The target was a DUF4183 domain-containing protein from Bacillaceae, and the binder was an antibody Fv. Every structure and effect on binding described here is a computed prediction, not a measurement.

Target sequence: MNNNFCYCPPVPPTPPPPSNVLKAETSQYTAISDGVKTVYTNQDKVPEYSTSDILNPNDVSYINLFINGILQPATIYNVQPGSLQLLVDQSDIPRNGVPIILQFIKILSN

Starting design: VH: QVQLQQSRAELARPGASVKMSCKASGYISNGHNLQWVKQRPGQALEWIGYIIPVIGFAKNNQKFKDKATLTADKSSSTAYMQLSSLTSDDSAVYYCARLEGKHGYWGQGTTLTVSS VL: DIVLTQSPAILSVTPGDSVSLSCRASQSVRKSLHWYQQRSHESPRLLITYASQLGSGIPSRFSGNGSGTDFTLNINSVETEDFGMYFCQQDSRTPFTFGGGTKLEIK

In silico complex, binder last:
Amino acid sequence: MNNNFCYCPPVPPTPPPPSNVLKAETSQYTAISDGVKTVYTNQDKVPEYSTSDILNPNDVSYINLFINGILQPATIYNVQPGSLQLLVDQSDIPRNGVPIILQFIKILSN
Amino acid sequence: QVQLQQSRAELARPGASVKMSCKASGYISNGHNLQWVKQRPGQALEWIGYIIPVIGFAKNNQKFKDKATLTADKSSSTAYMQLSSLTSDDSAVYYCARLEGKHGYWGQGTTLTVSS
Amino acid sequence: DIVLTQSPAILSVTPGDSVSLSCRASQSVRKSLHWYQQRSHESPRLLITYASQLGSGIPSRFSGNGSGTDFTLNINSVETEDFGMYFCQQDSRTPFTFGGGTKLEIK
Repeated sequence: MNNNFCYCPPVPPTPPPPSNVLKAETSQYTAISDGVKTVYTNQDKVPEYSTSDILNPNDVSYINLFINGILQPATIYNVQPGSLQLLVDQSDIPRNGVPIILQFIKILSN
Repeated sequence: QVQLQQSRAELARPGASVKMSCKASGYISNGHNLQWVKQRPGQALEWIGYIIPVIGFAKNNQKFKDKATLTADKSSSTAYMQLSSLTSDDSAVYYCARLEGKHGYWGQGTTLTVSS
Repeated sequence: DIVLTQSPAILSVTPGDSVSLSCRASQSVRKSLHWYQQRSHESPRLLITYASQLGSGIPSRFSGNGSGTDFTLNINSVETEDFGMYFCQQDSRTPFTFGGGTKLEIK
């Protein structure tokens, strides 16, 4: 049997239901090709168009590389903390002025 | 396959400004490097600069720093070039181009005529 | 700025002839030298990239060689569609620059 005094504890707010969509944090490293370079470091970063250095791959969920706006297969580059190496022949080196963009995605847990 | 469609020919008076466009179609992202080039009749090509629309980065030939302003609209895949303080020397055909390794995509050109 | 000097300014040939066009840079551009064709009243067309790599869709009668400061565009057995202007361009250093062009015309 309930009465007013039995209900009295304030009910804490119901937490929102879990989302079907996990949140993610993204960051971006941007450099611009000089037409020769195949190894990019944090010193090559364009600060105005970057939100991070080249992050440790083990600290993020996955990485995308875009060269001139085109997503690259993971087989043609290697990422280490502070270092991006393009695994391309000289004939495939991006031209001078071509943007090199690394996107780091960290999927957050609930 | 990429196609670059440039805006129509322009007729302007000295001292005015014009803004011309270059719209990409086909498989396109705003992450590419887009170049602008000037060609006066019977003369060589001159590089004006390039823009990377997705980040808004532009690099101008110093010769054109006070003449040409490069901008882009990320949502419409359209780049713009504004020419200011027009003189007869600005009468030319202006091209946009996207150059990717062995591929060269050029717009059809926009003719600007500056006359009094 | 890197000046590109093309020679000859005009080259008169008969269809079927083989020709060589020269582009000389005022300082080394390594292999960052590209060749374009421009027919009358048309946009430029990429022929050769990185001094020697054939552009997509370009006939194999076109070839290029060179490195540093001296570059050559070769056209083996000129066809009637090949007449027009030819420009070299460097993108080794900003500002990017073009040569003055070589006009290929029918003899």

Numbering is sequential along each chain. H: and L: mark the binder's heavy and light chains, and unprefixed residues belong to the target.

The starting design sat mainly on target loops. Light-chain H34, Y50, Q89 and D91 surrounded the target's R95, while CDR-L3 held N96. CDR-H1 hydrogen-bonded to N68, G69 and G97, and CDR-H2 laid hydrophobic side chains against I32, Y49 and P99. Each step was compared with the template, the best design up to that point.

## Step 1: H:G31→T/L:Y50→F

H:G31 in CDR-H1 shared a backbone hydrogen bond with G69. L:Y50 in CDR-L2 lay against R95 and bonded to the I93 and R95 backbone. The pair ranked lower, with no reliable pose. Phenylalanine lacks tyrosine's hydrogen-bonding hydroxyl, and threonine restricts a backbone that glycine leaves flexible, so either could have been responsible.

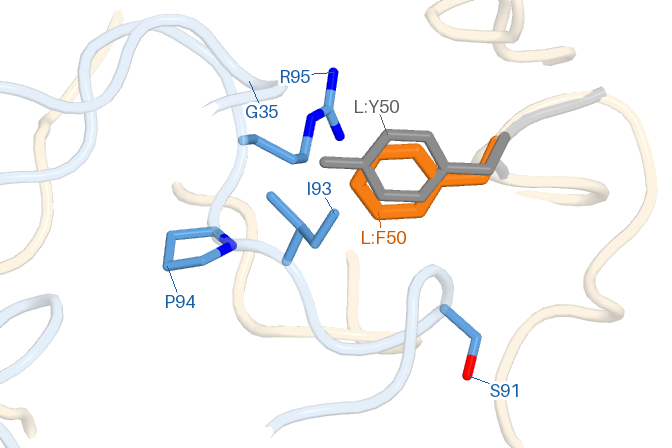
L:Y50→F overlaid on the template's pose near I93, P94 and R95, with the old side chain gray, the new one orange and target residues blue. The close-ups each come from a single predicted structure, whose polar contacts are dashed; the text follows the consensus of the predictions, so the two can differ.

## Step 2: H:F57→V/H:L99→S

H:F57 in CDR-H2 rested on I32 and Y49, and H:L99 in CDR-H3 on R95. Predicted binding was far worse, and the pose became uncertain. Both replacements were smaller, which may have left gaps at two separate patches.

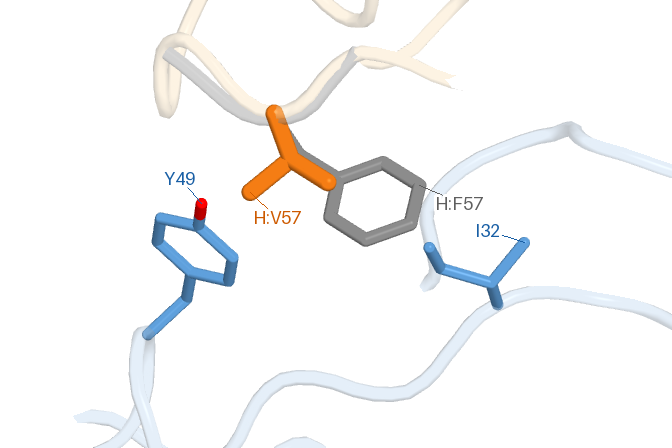
H:F57→V overlaid on the template's pose beside I32 and Y49.

## Step 3: H:G56→W/H:L99→E

H:G56 in CDR-H2 only grazed Y49, while H:L99 leaned on R95. The ranking hardly moved, and the template was kept. The glutamate preserved that packing, formed a salt bridge with R95 and bonded to N68 through the backbone. The tryptophan still only grazed Y49. The contacts do not explain why the added bonds brought no gain.

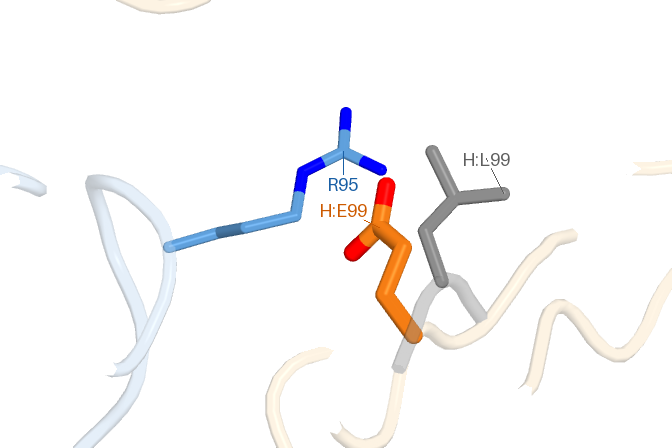
H:L99→E next to R95.

## Step 4: L:H34→E/L:Y50→E

L:H34 in CDR-L1 and L:Y50 both flanked R95, contributing packing and hydrogen bonds. These swaps were predicted to destabilize the complex severely. No dependable pose emerged. Acids might seem suited to arginine, but they removed two rings and probably crowded negative charge around L:D91.

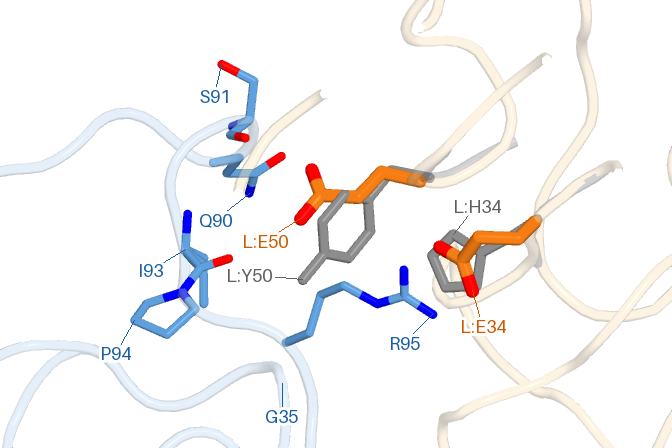
L:H34→E and L:Y50→E overlaid on the template's pose around I93, P94 and R95.

## Step 5: H:F57→G/L:F96→Q

H:F57 covered I32 and Y49, and L:F96 in CDR-L3 pressed against N96. The variant ranked far lower and could not be placed with confidence. Losing two aromatic rings presumably stripped packing surface from both chains.

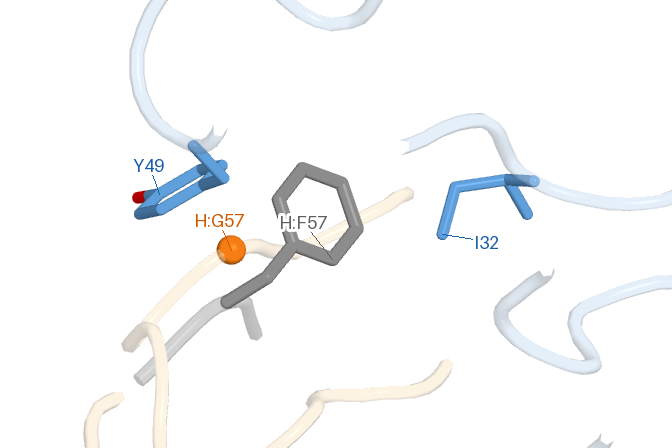
H:F57→G with I32 and Y49.

## Step 6: H:G31→A/H:K102→R

H:G31 bonded to the G69 backbone, whereas H:K102 in CDR-H3 had no consistent target contact. The design was predicted to bind worse, and its pose was unresolved. Since lysine to arginine preserves charge, suspicion fell on the alanine: even a methyl group may disturb this close backbone approach.

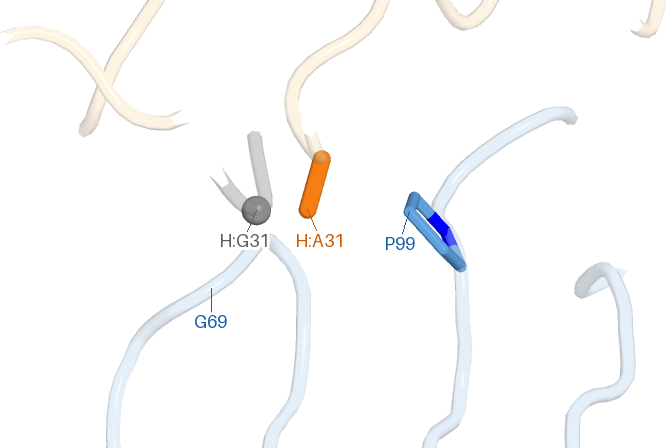
H:G31→A near G69 and P99.

## Step 7: H:F57→L/H:G101→D

H:F57 touched I32 and Y49, while H:G101 in CDR-H3 made no lasting contact. This pair ranked higher and became the template. Leucine kept the Y49 contact, though packing on I32 was lost. The aspartate found no steady partner, but neighboring H:E100 now packed against N68 and V98, and H:L99 gained a backbone bond to R95. CDR-H3 may have settled more favorably, although neither swap was tested alone.

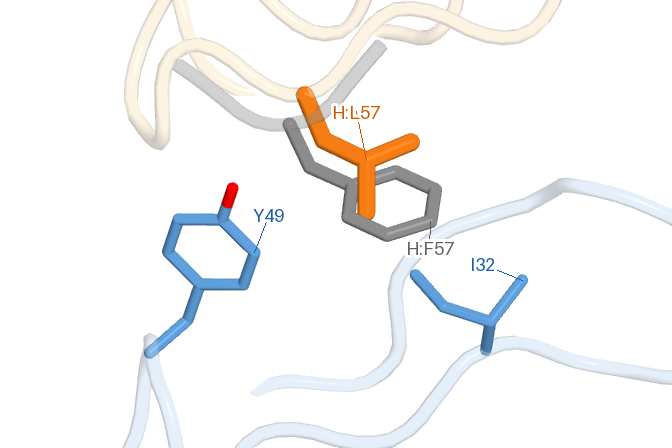
H:F57→L beside I32 and Y49.

## Step 8: H:G31→R/L:D91→R

H:G31 met the G69 backbone. L:D91 in CDR-L3 formed a salt bridge with R95 and also held N96. The ranking fell sharply, with no trustworthy pose. The charge reversal likely set the binder against R95, and the other arginine added bulk where little seemed to fit.

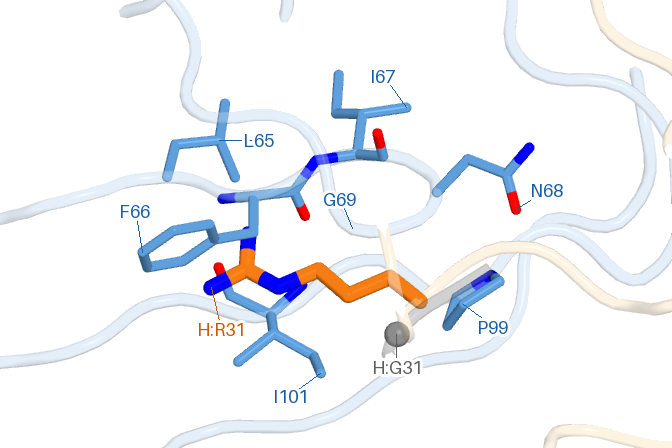
H:G31→R overlaid on the template's pose near N68, G69 and P99.

## Step 9: H:I55→P/H:R98→Y

H:I55 in CDR-H2 packed against Y49, and H:R98 in CDR-H3 brushed N68 and I70. The complex was predicted to be much less stable, and its geometry was uncertain. Proline could have bent CDR-H2 away from Y49, or tyrosine could have disturbed the base of CDR-H3.

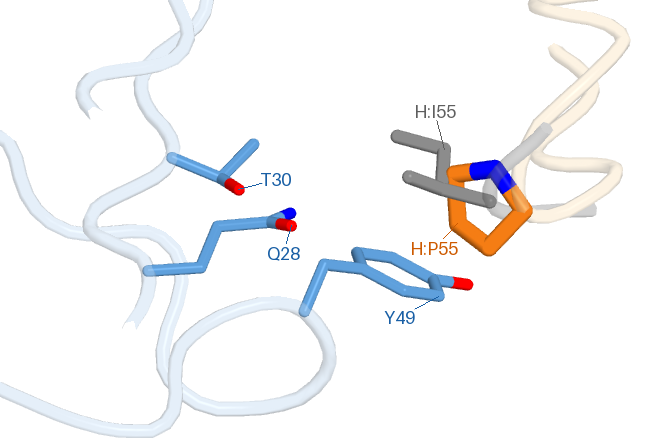
H:I55→P overlaid on the template's pose near Q28, T30 and Y49.

## Step 10: H:H32→G

The histidine at H:32 in CDR-H1 lay against N68. Removing its side chain improved predicted binding, and the swap was carried forward. Glycine only skimmed N68, G69 and P99, but H:R98 gained a hydrogen bond to the N68 backbone, perhaps using the freed space. The gain came even though H:E100 lost its packing, H:L99 traded its R95 bond for packing, and H:D101 now lay near the like-charged D92.

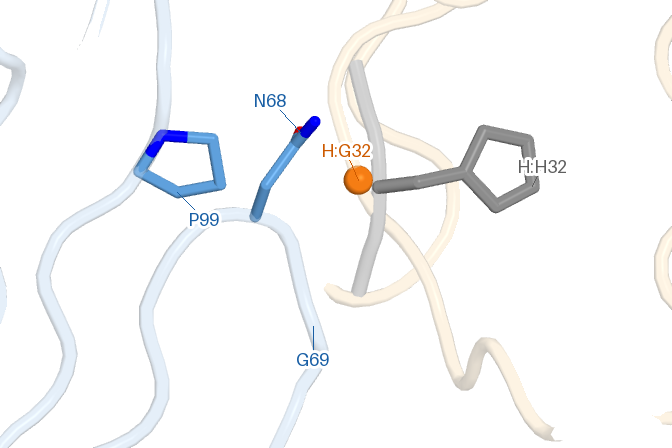
H:H32→G with N68, G69 and P99.

## Step 11: H:L57→I/H:D101→S

H:L57 rested on Y49, and H:D101 sat close to the acidic D92. Predicted binding was essentially unchanged, so the template stayed. Isoleucine retained the Y49 contact, while serine removed the charge conflict and bonded to the I93 backbone. That apparent relief did not register, and the contacts leave the reason open.

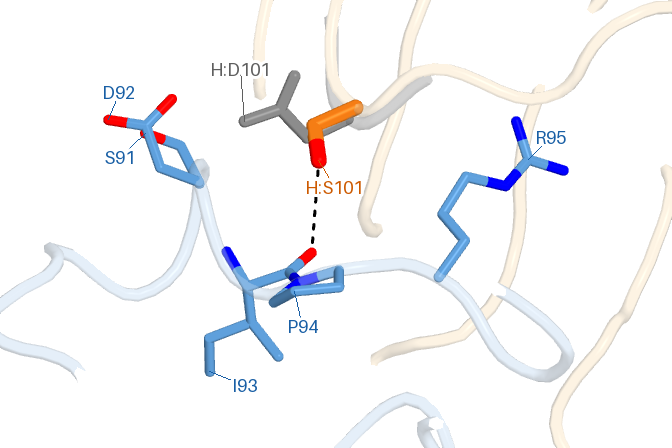
H:D101→S near D92 and I93.

## Step 12: H:H103→P/L:Q53→K

H:H103 in CDR-H3 had no stable target contact, and L:Q53 in CDR-L2 lay against S91. The swaps were predicted to stabilize the complex, giving a new template. Lysine kept the S91 contact and added a salt bridge to D92 on the same short helix. L:Y50 also reached S91, and H:E100 returned to N68. Charge pairing was a plausible cause, though the proline, still clear of the target, may have helped by stiffening CDR-H3.

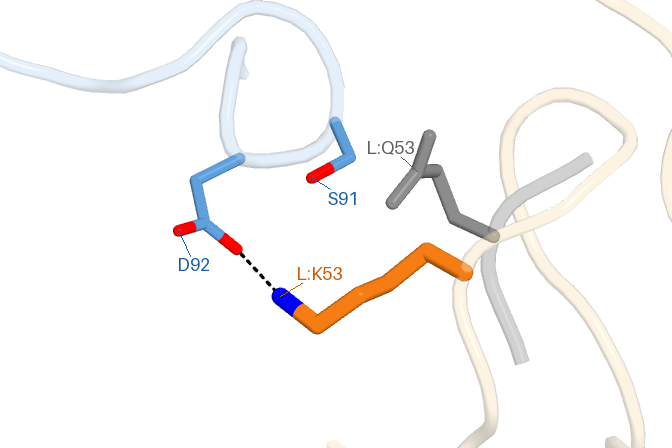
L:Q53→K beside S91 and D92.

## Step 13: H:I55→L/L:D91→Y

H:I55 contacted Y49, and L:D91 engaged both R95 and N96. The result ranked far below the template and lacked a convincing pose. Losing the salt bridge seemed the likelier cause, but leucine's different branching could also have mattered.

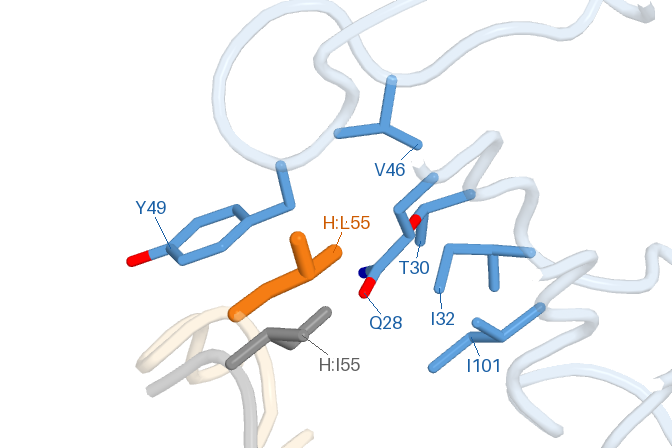
H:I55→L overlaid on the template's pose near T30, I32 and Y49.

## Step 14: H:G31→T/H:Y50→T

By now H:G31 only brushed N68 and G69, while H:Y50 in CDR-H2 covered G97. Predicted binding worsened greatly. H:T31 made only glancing contacts, and H:T50 had no steady hold on the target. Packing also vanished between H:N33 and G97, H:E100 and N68, and L:D91 and N96. Threonine was probably too short to replace the ring over G97, although position 31 may have shared the cost.

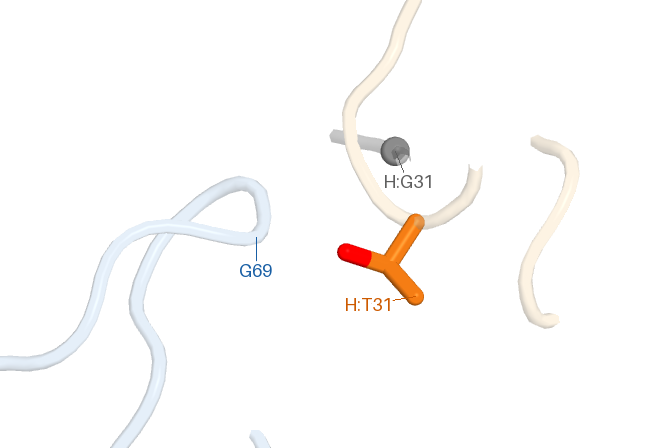
H:G31→T next to G69.

## Step 15: H:L57→T/L:R30→M

In this template H:L57 lightly touched I32, and L:R30 in CDR-L1 grazed V36. The pair ranked much lower. Threonine packed against Y49, methionine still only grazed V36, and H:E100 lost N68. A small polar residue may suit the hydrophobic patch poorly, but these modest contact changes do not account for so large a drop.

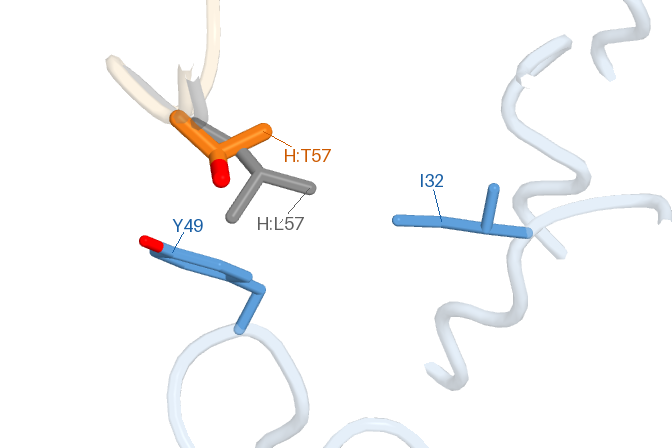
H:L57→T with I32 and Y49.

## The final design and what the target wants

The best design came from step 12 and carried H:H32→G/H:F57→L/H:G101→D/H:H103→P/L:Q53→K. It ranked far higher than the start, with a confidently predicted interface.

Final design: VH: QVQLQQSRAELARPGASVKMSCKASGYISNGGNLQWVKQRPGQALEWIGYIIPVIGLAKNNQKFKDKATLTADKSSSTAYMQLSSLTSDDSAVYYCARLEDKPGYWGQGTTLTVSS VL: DIVLTQSPAILSVTPGDSVSLSCRASQSVRKSLHWYQQRSHESPRLLITYASKLGSGIPSRFSGNGSGTDFTLNINSVETEDFGMYFCQQDSRTPFTFGGGTKLEIK

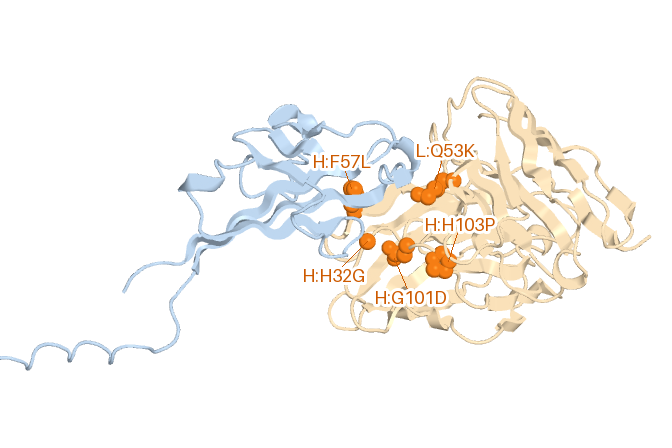
The final complex, with the target pale blue, the binder pale orange and side chains that differ from the start as orange spheres.

The predictions favor enclosing R95 with rings at L:H34 and L:Y50, hydrogen-bonding side chains at L:Y36 and L:Q89, and an acid at L:D91. Next to it, L:S92 and L:F96 hold N96, while H:N33 and the aromatic H:Y50 cover G97. The acidic D92 appears to welcome positive charge, which L:K53 and H:K102 supplied in the final model.

Near N68 and G69, the predictions favor glycine at H:31 and H:32, with H:R98 and H:E100 reaching N68. Around Y49 and P99 they favor hydrophobic side chains: isoleucine at H:52 and H:55, and leucine or isoleucine at H:57.

Changes to avoid are a side chain at H:31, a small residue at H:57, loss of the L:D91 acid, and replacement of the rings over R95, N96 and G97. These warnings all come from paired swaps, so the cost of each one alone remains uncertain.